Nanobody mutations at the surface of a 4a-hydroxytetrahydrobiopterin dehydratase

The target is 4a-hydroxytetrahydrobiopterin dehydratase from Chromatiaceae.

Target sequence: MNQGWNERQRPVRLERRLEFAEYEATRDFLDRAASLSERLAIYPDMSFGRTYVNITLHAEDDATEVGEALRQFAREIDALLKTEKTLDE

Starting nanobody, numbered sequentially along the chain: DVQLVESGGGLVQPGGSLRLSCAASGFTISSYTMGWFRQAPGKEREFIGAITRGDGMAFYAVSEWGRFTISRDNSKNTLYLQMNSLRPEDTAVYYCAASSRLLSIEAEGYDYWGQGTLVTVSS

In silico complex, binder last:
């Protein structure tokens, strides 16, 4: 069961948990996310197990809200996903 | 000449903390994906986490409790592993490694390795 992105304060950030049907899907996602990160110069923190990934996108230190660059990155991460529907089904 | 040298290992009690260092020479660590592995006696090397090249994305194979944190100091050409809430199961030789690939979670994807530093978690 996947939720959308959660916007948090103190510090300002976006968080998401993704679940996958199997390890290979998790690994493939990590590969694609790393490529996206390098291309867009947005550097999330990630933790993963065999079938899940937790993602945190940190805003700038002095930000009071999540900016458009991070929101666009979050949308591009979502575009990588096919697994939310697979995991639900 | 490329060299990675781990330090900071030692004996620590359960619940304690250690910070491991990995000093690199012969290359610039910000040009590589830098990872940490560990190997307990009789086991294969286990991936802990890595930080990708550049300003770098950090990714971890550890539990969601976040006991381990990877960072680097490019001005010192040094990679770090902060380990908190240590348990006897964390006893292992810890290795830093460098990969020319953007991402690798397997040992076979890493090109350069340190000699390792022993961490023993025991009363």
């Amino acid at each position: 069961m996947n939720q959308g992105w959660n916007e948090r304060q103190r510090p300002v950030r976006l968080e998401r948990r993704l679940e996958f049907a199997e390890y290979e899907a998790t690994r493939d996602f990590l590969d694609r996310a790393a490529s996206l990160s390098e291309r867009l110069a947005i550097y999330p923190d990630m933790s993963f197990g065999r079938t899940y990934v937790n993602i945190t996108l940190h805003a700038e230190d002095d930000a009071t809200e999540v900016g458009e660059a991070l929101r666009q990155f979050a949308r591009e991460i979502d575009a990588l996903l096919k697994t939310e529907k697979t995991l639900d089904e | 000449d490329v060299q990675l040298v781990e330090s900071g290992g030692g004996l620590v009690q359960p619940g304690g903390s250690l910070r491991l260092s990995c000093a690199a020479s012969g290359f610039t660590i910000s040009s590589y994906t830098m990872g940490w592995f560990r190997q307990a006696p009789g086991k294969e090397r286990e991936f802990i986490g890595a930080i990708t090249r550049g300003d770098g994305m950090a990714f971890y194979a550890v539990s969601e409790w976040g006991r381990f944190t990877i960072s680097r100091d490019n001005s010192k050409n040094t990679l770090y592993l902060q380990m908190n809430s240590l348990r006897p199961e964390d006893t292992a030789v810890y290795y830093c490694a460098a990969s020319s690939r953007l991402l690798s979670i397997e040992a076979e994807g890493y090109d350069y390795w340190g000699q390792g530093t022993l961490v023993t978690v025991s009363s």

All structures and outcomes described here are computed predictions, and none comes from a laboratory measurement.

1. R53, in the binder's CDR2, forms a salt bridge with E38 on a target helix. What does R53I do? The modelled interface deteriorates, and the starting design remains the current lead. I53 finds no lasting partner, although binder F59 picks up contact with target M46. The likely cost is the charge pair, which a hydrocarbon side chain cannot supply.

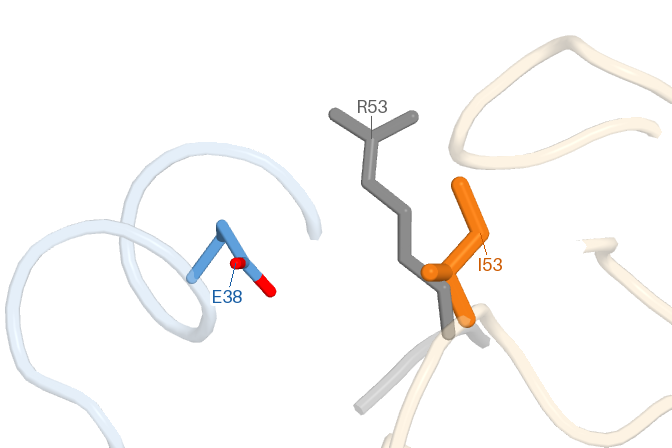
R53I beside target E38, with the old side chain in gray, the new one in orange and the target in blue. Throughout, dashed lines are the polar contacts of just the one model drawn; the text follows the consensus of the predictions, so the two can differ.

2. Binder M57, also in CDR2, rests against target A34, P44 and M46. How does M57I fare? It ranks far lower, and the nanobody can no longer be placed on the target with confidence. Both residues are hydrophobic, so shape may be the difficulty: methionine is slender and flexible, whereas isoleucine branches right next to the backbone.

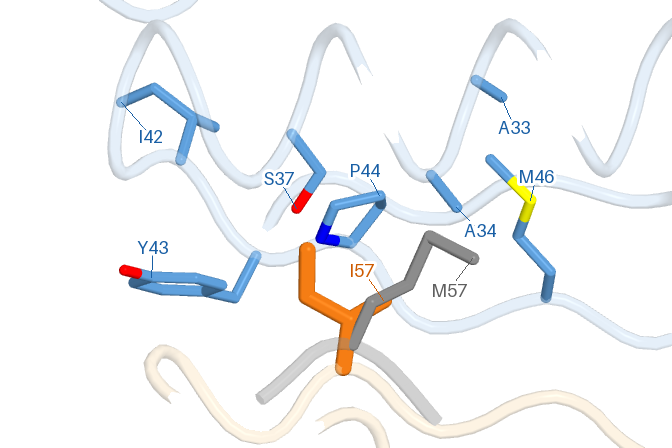
M57I overlaid on the earlier design's pose, near target A34, S37, P44 and M46.

3. Leucine branches one carbon farther out. What follows when M57L puts it in place of the methionine touching target A34, P44 and M46? The predicted loss is again large, with no reliable binding arrangement. Moving the branch does not help, which suggests that this spot has trouble accommodating a forked side chain.

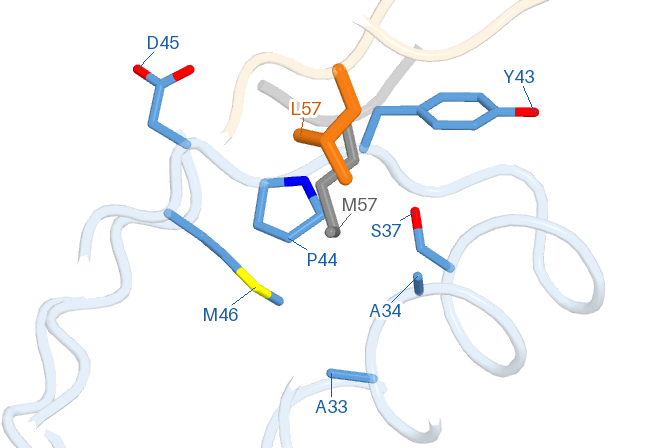
M57L among target residues including A34, S37, P44 and M46.

4. In CDR3, binder L103 lies against L30 and A34 of the target helix. Does L103H change the ranking? Hardly: the mutation is predicted to be harmless, and the current lead keeps leucine. H103 holds both contacts and also touches and hydrogen-bonds to target D31. Binder E106 gains a hydrogen bond to target Y23, while binder Y60 loses its packing against target S47. The new polar bonds may only repay the cost of taking histidine out of water.

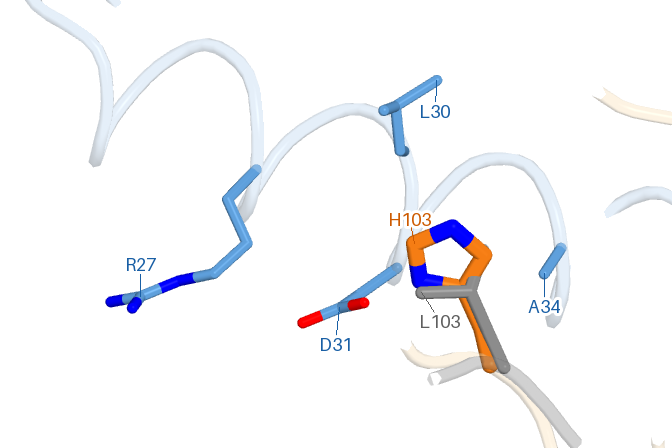
L103H with target R27, L30, D31 and A34.

5. T33, in the binder's CDR1, has no consistent contact with the target. What is the effect of T33N? It is predicted to be very harmful, leaving the placement of the nanobody uncertain. Direct contacts do not explain this. Threonine may help support the neighbouring binding loops.

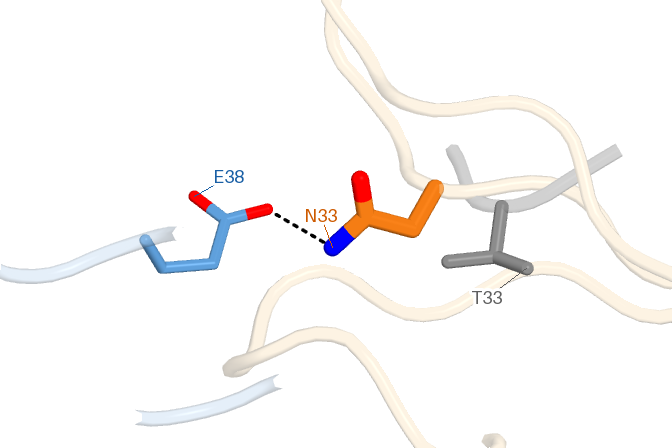
T33N shown with target E38.

6. Binder D55 in CDR2 sits against Y43 in a target loop. How does D55P compare? The modelled interface improves, and this variant becomes the current lead. P55 still meets target Y43, while binder L102 loses contact with target E38. No added contact accounts for the gain, but proline may steady the CDR2 turn and offer the aromatic ring a less polar surface than aspartate does.

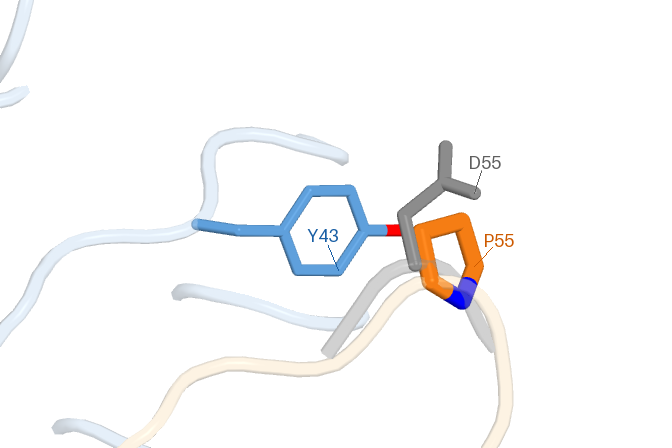
D55P next to target Y43.

7. With P55 in place, binder M57 touches target A34, Y43, P44 and M46. What happens with the shorter side chain of M57V? The result is a large predicted loss, and no dependable complex emerges. Valine is smaller than isoleucine or leucine but is still branched and nonpolar, so trimming this kind of side chain seems insufficient to make it fit.

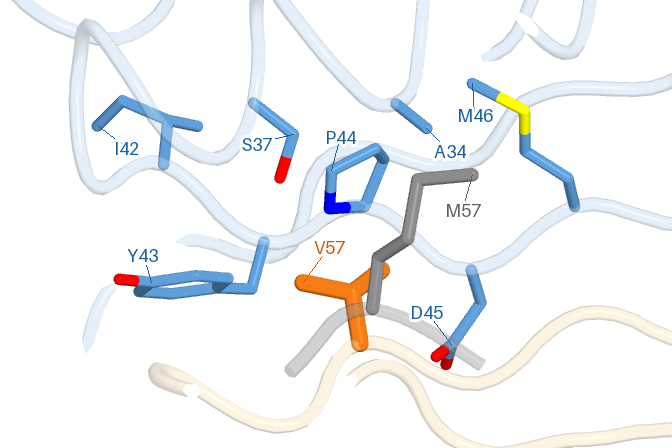
M57V superimposed on the earlier design's pose, near target A34, Y43, P44 and M46.

8. Binder L102 in CDR3 covers A34 and S35 on the target helix. Where does L102D rank? Far lower than the current lead, and without a trustworthy bound position. Aspartate would bring a negative charge against the methyl group of target A34 and close to target E38. Loss of surrounding water and charge repulsion are both plausible penalties.

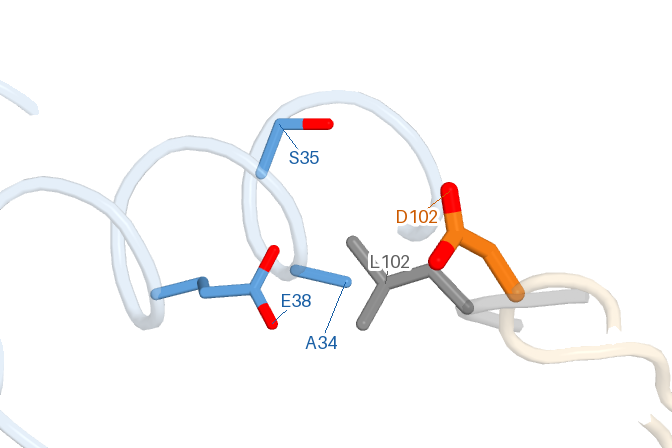
L102D laid over the earlier design's pose, with target A34, S35 and E38.

9. The backbone of binder A58, in CDR2, hydrogen-bonds to that of M46 in a target strand. What comes of A58R? A predicted gain, and the mutation joins D55P in the current lead. R58 makes backbone bonds to target P44 and M46, while its side chain lies along target D45 and forms a salt bridge with it. Binder I105 also reaches target L30. Arginine probably reinforces the strand pairing by engaging a charge that alanine leaves unused.

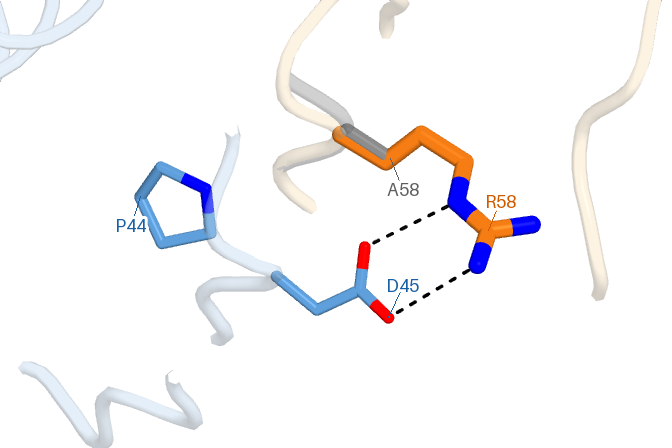
A58R with target P44 and D45.

10. Binder L102 still contacts target A34 and S35. What does the small, uncharged side chain of L102T do? The ranking is essentially unchanged, so leucine stays. T102 touches only target A34, and binder L103 loses a contact with target D31, but binder F59 now meets target L30, A34 and M46. These changes may offset one another, and the position evidently does not need all of leucine's bulk.

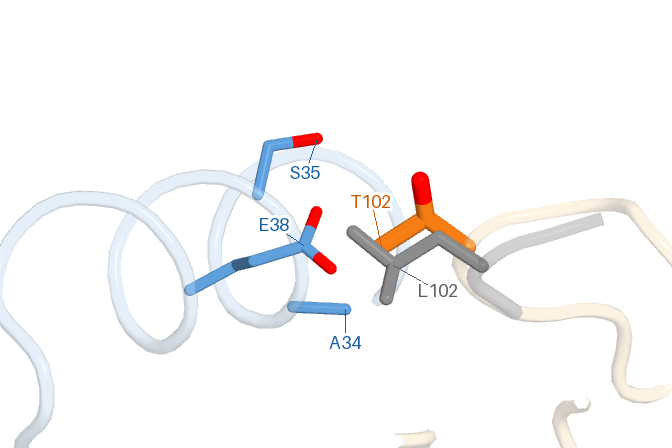
L102T facing target A34, S35 and E38.

11. G56, in the binder's CDR2, only grazes target Y43. What happens when G56V gives it a side chain? The modelled interface deteriorates sharply. V56 makes no more of Y43 than glycine does, and the nanobody shifts on the target. Binder R58 loses its backbone bond to target P44, and binder M57 and L102 part from target M46 and S35 respectively, though binder F59 gains contact with that M46. The turn may need a backbone shape that glycine adopts easily and valine resists.

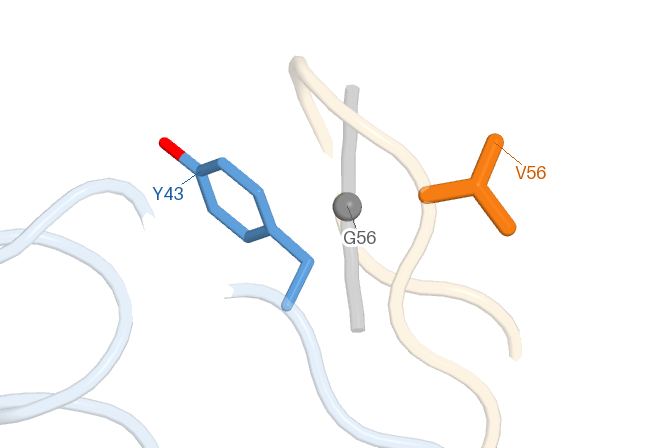
G56V alongside target Y43.

12. This round returns to binder R53 and its salt bridge with target E38. How does R53Y perform? It is predicted to be harmful. Y53 makes only glancing contact with E38, binder L102 loses target S35, and binder I105 loses target L30. Since neither isoleucine nor tyrosine matches arginine, positive charge probably matters more here than bulk.

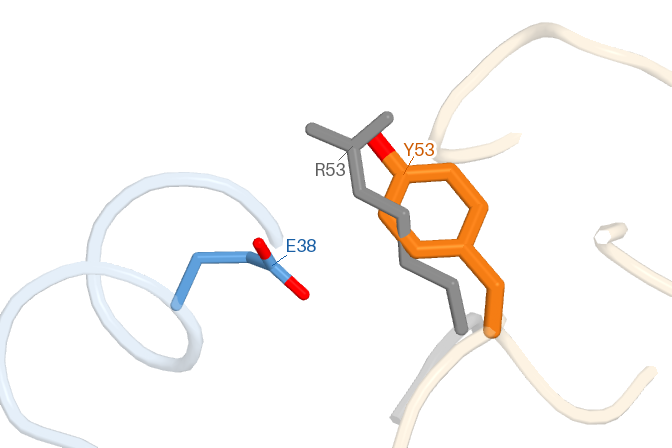
R53Y opposite target E38.

13. Binder M57 now lies among target A34, S37, Y43, P44 and M46. What is the outcome of M57S? The variant ranks higher and becomes the current lead, retaining P55 and R58. S57 stays against target Y43 and P44, and hydrogen-bonds to target S37 and the backbone of P44. Binder F59 settles onto target L30, A34 and M46, while binder L103 loses target D31. Serine appears to satisfy polar groups that isoleucine, leucine and valine cannot, while leaving the nearby hydrophobic surface to F59. Methionine may be tolerated because it can bend to fit.

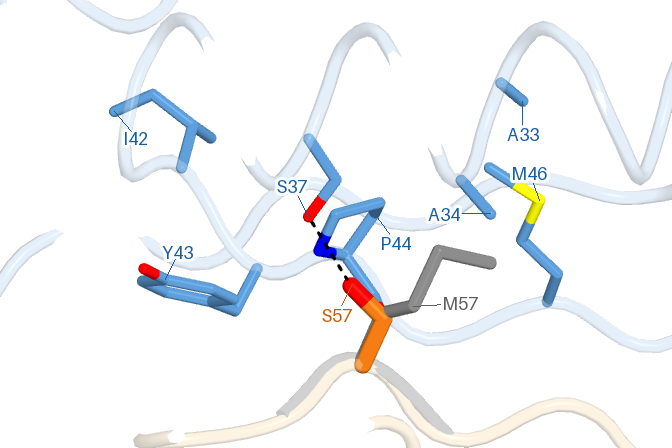
M57S surrounded by target residues including S37, Y43, P44 and M46.

14. Binder F59 in CDR2 now spans target L30 and A34 on the helix and M46 on the strand. What does the larger ring of F59W bring? A large predicted loss. W59 keeps those partners and adds target A33, binder R58 gains a hydrogen bond involving the backbone with target D45, and binder E106 packs against target R27. However, the hydrogen bonds from binder S57 to target S37 and from binder R58 to target P44 disappear, as does the contact of binder I105 with target L30. The extra bulk probably pushes its neighbours out of alignment.

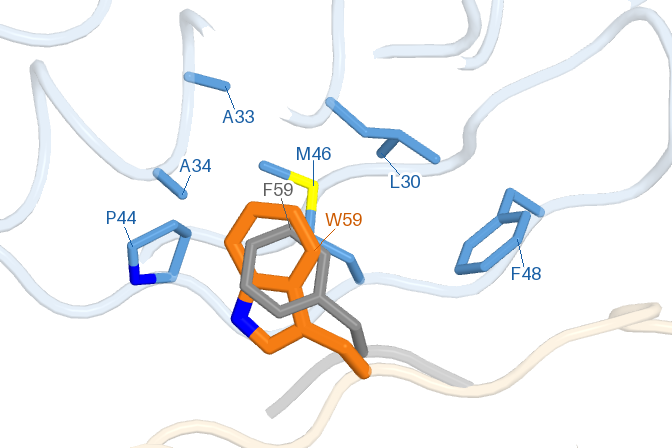
F59W with target L30, A33, A34 and M46 among the nearby residues.

15. Suppose instead that F59M replaces the ring lying on target L30, A34 and M46 with a flexible chain. How does the design respond? It ranks lower. M59 retains target M46 but loses both helix contacts. Taken with the tryptophan result, this suggests that phenylalanine has a suitable size and shape to bridge helix and strand.

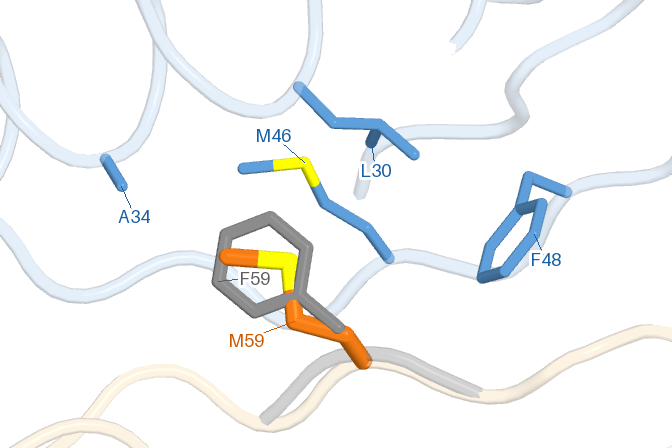
F59M near target L30, A34, M46 and F48.

16. Binder R58 pairs with the backbone of target P44 and M46 and forms a salt bridge with target D45. Isoleucine is common in strands, so what does R58I do? The modelled interface deteriorates greatly. Of those interactions, I58 keeps only the backbone bond to M46, while binder V62 gains contact with target S47. A preference for strands apparently cannot replace arginine's reach and charge.

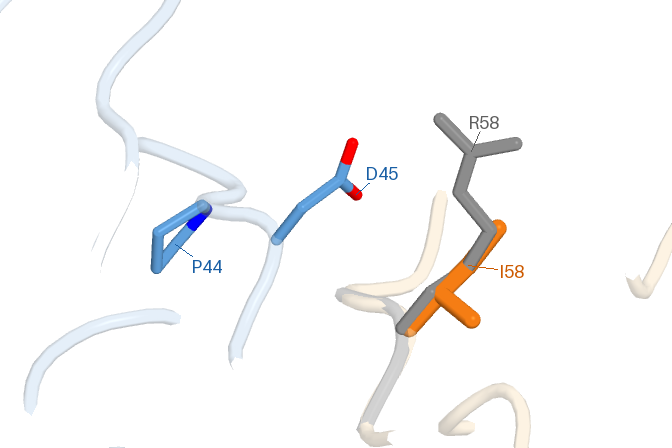
R58I beside target P44 and D45.

17. In the current lead, binder L102 touches target A34, S35 and E38. What results from L102W? The mutation is predicted to be very harmful and is not kept. No convincing bound arrangement remains to inspect, but tryptophan is probably too large for the space against the helix, where leucine and threonine both fit.

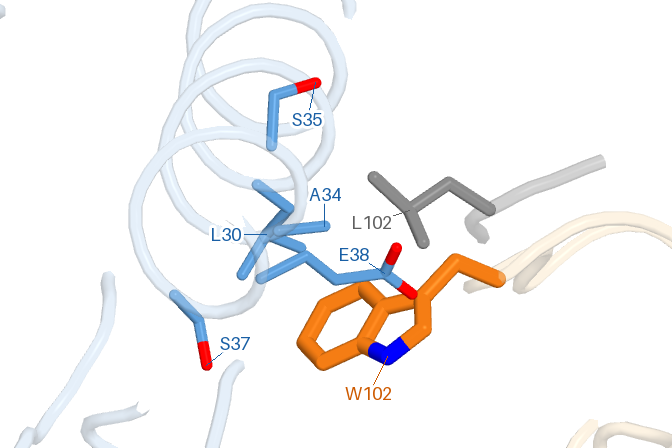
L102W with target L30, A34, S35, S37 and E38.

The best design overall is D55P+M57S+A58R. It ranks far higher than the starting nanobody, and its interface is predicted with confidence.

Final sequence: DVQLVESGGGLVQPGGSLRLSCAASGFTISSYTMGWFRQAPGKEREFIGAITRGPGSRFYAVSEWGRFTISRDNSKNTLYLQMNSLRPEDTAVYYCAASSRLLSIEAEGYDYWGQGTLVTVSS

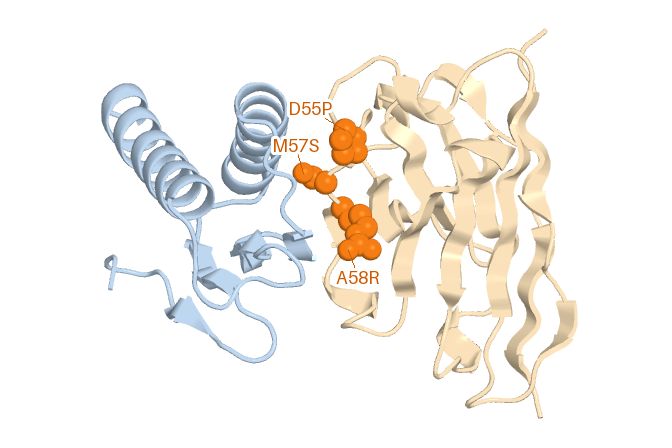
The whole final complex, with the target in pale blue, the binder in pale orange and the side chains of D55P+M57S+A58R as orange spheres.

The predictions favor a binder that pairs with the target's strand and covers the adjacent helix. Binder R58, Y60 and V62 supply backbone hydrogen bonds along target P44, M46 and F48, and framework residues F47 and A61 rest against that F48. From CDR3, L102, L103 and I105 cover the target helix from Y23 to E38, while binder E106 bonds to target Y23 and R27. The framework positions, I105 and E106 are never mutated here, so their importance is inferred from contacts alone.

In the binder's CDR2, the preferred side chains are arginines at 53 and 58, facing target E38 and D45, with proline at 55 against target Y43 and glycine at 56. A small hydrogen-bonding serine suits position 57, and phenylalanine at 59 fills the hydrophobic patch between helix and strand. In CDR3, position 102 accepts a modest, uncharged residue such as leucine or threonine, and 103 accepts leucine or histidine.

The predictions argue against giving up either arginine, placing a branched hydrophobic residue at binder position 56 or 57, or exchanging F59 for tryptophan or methionine. They also disfavor aspartate or tryptophan at 102, and asparagine at 33, even though the binder's original threonine there has no steady hold on the target.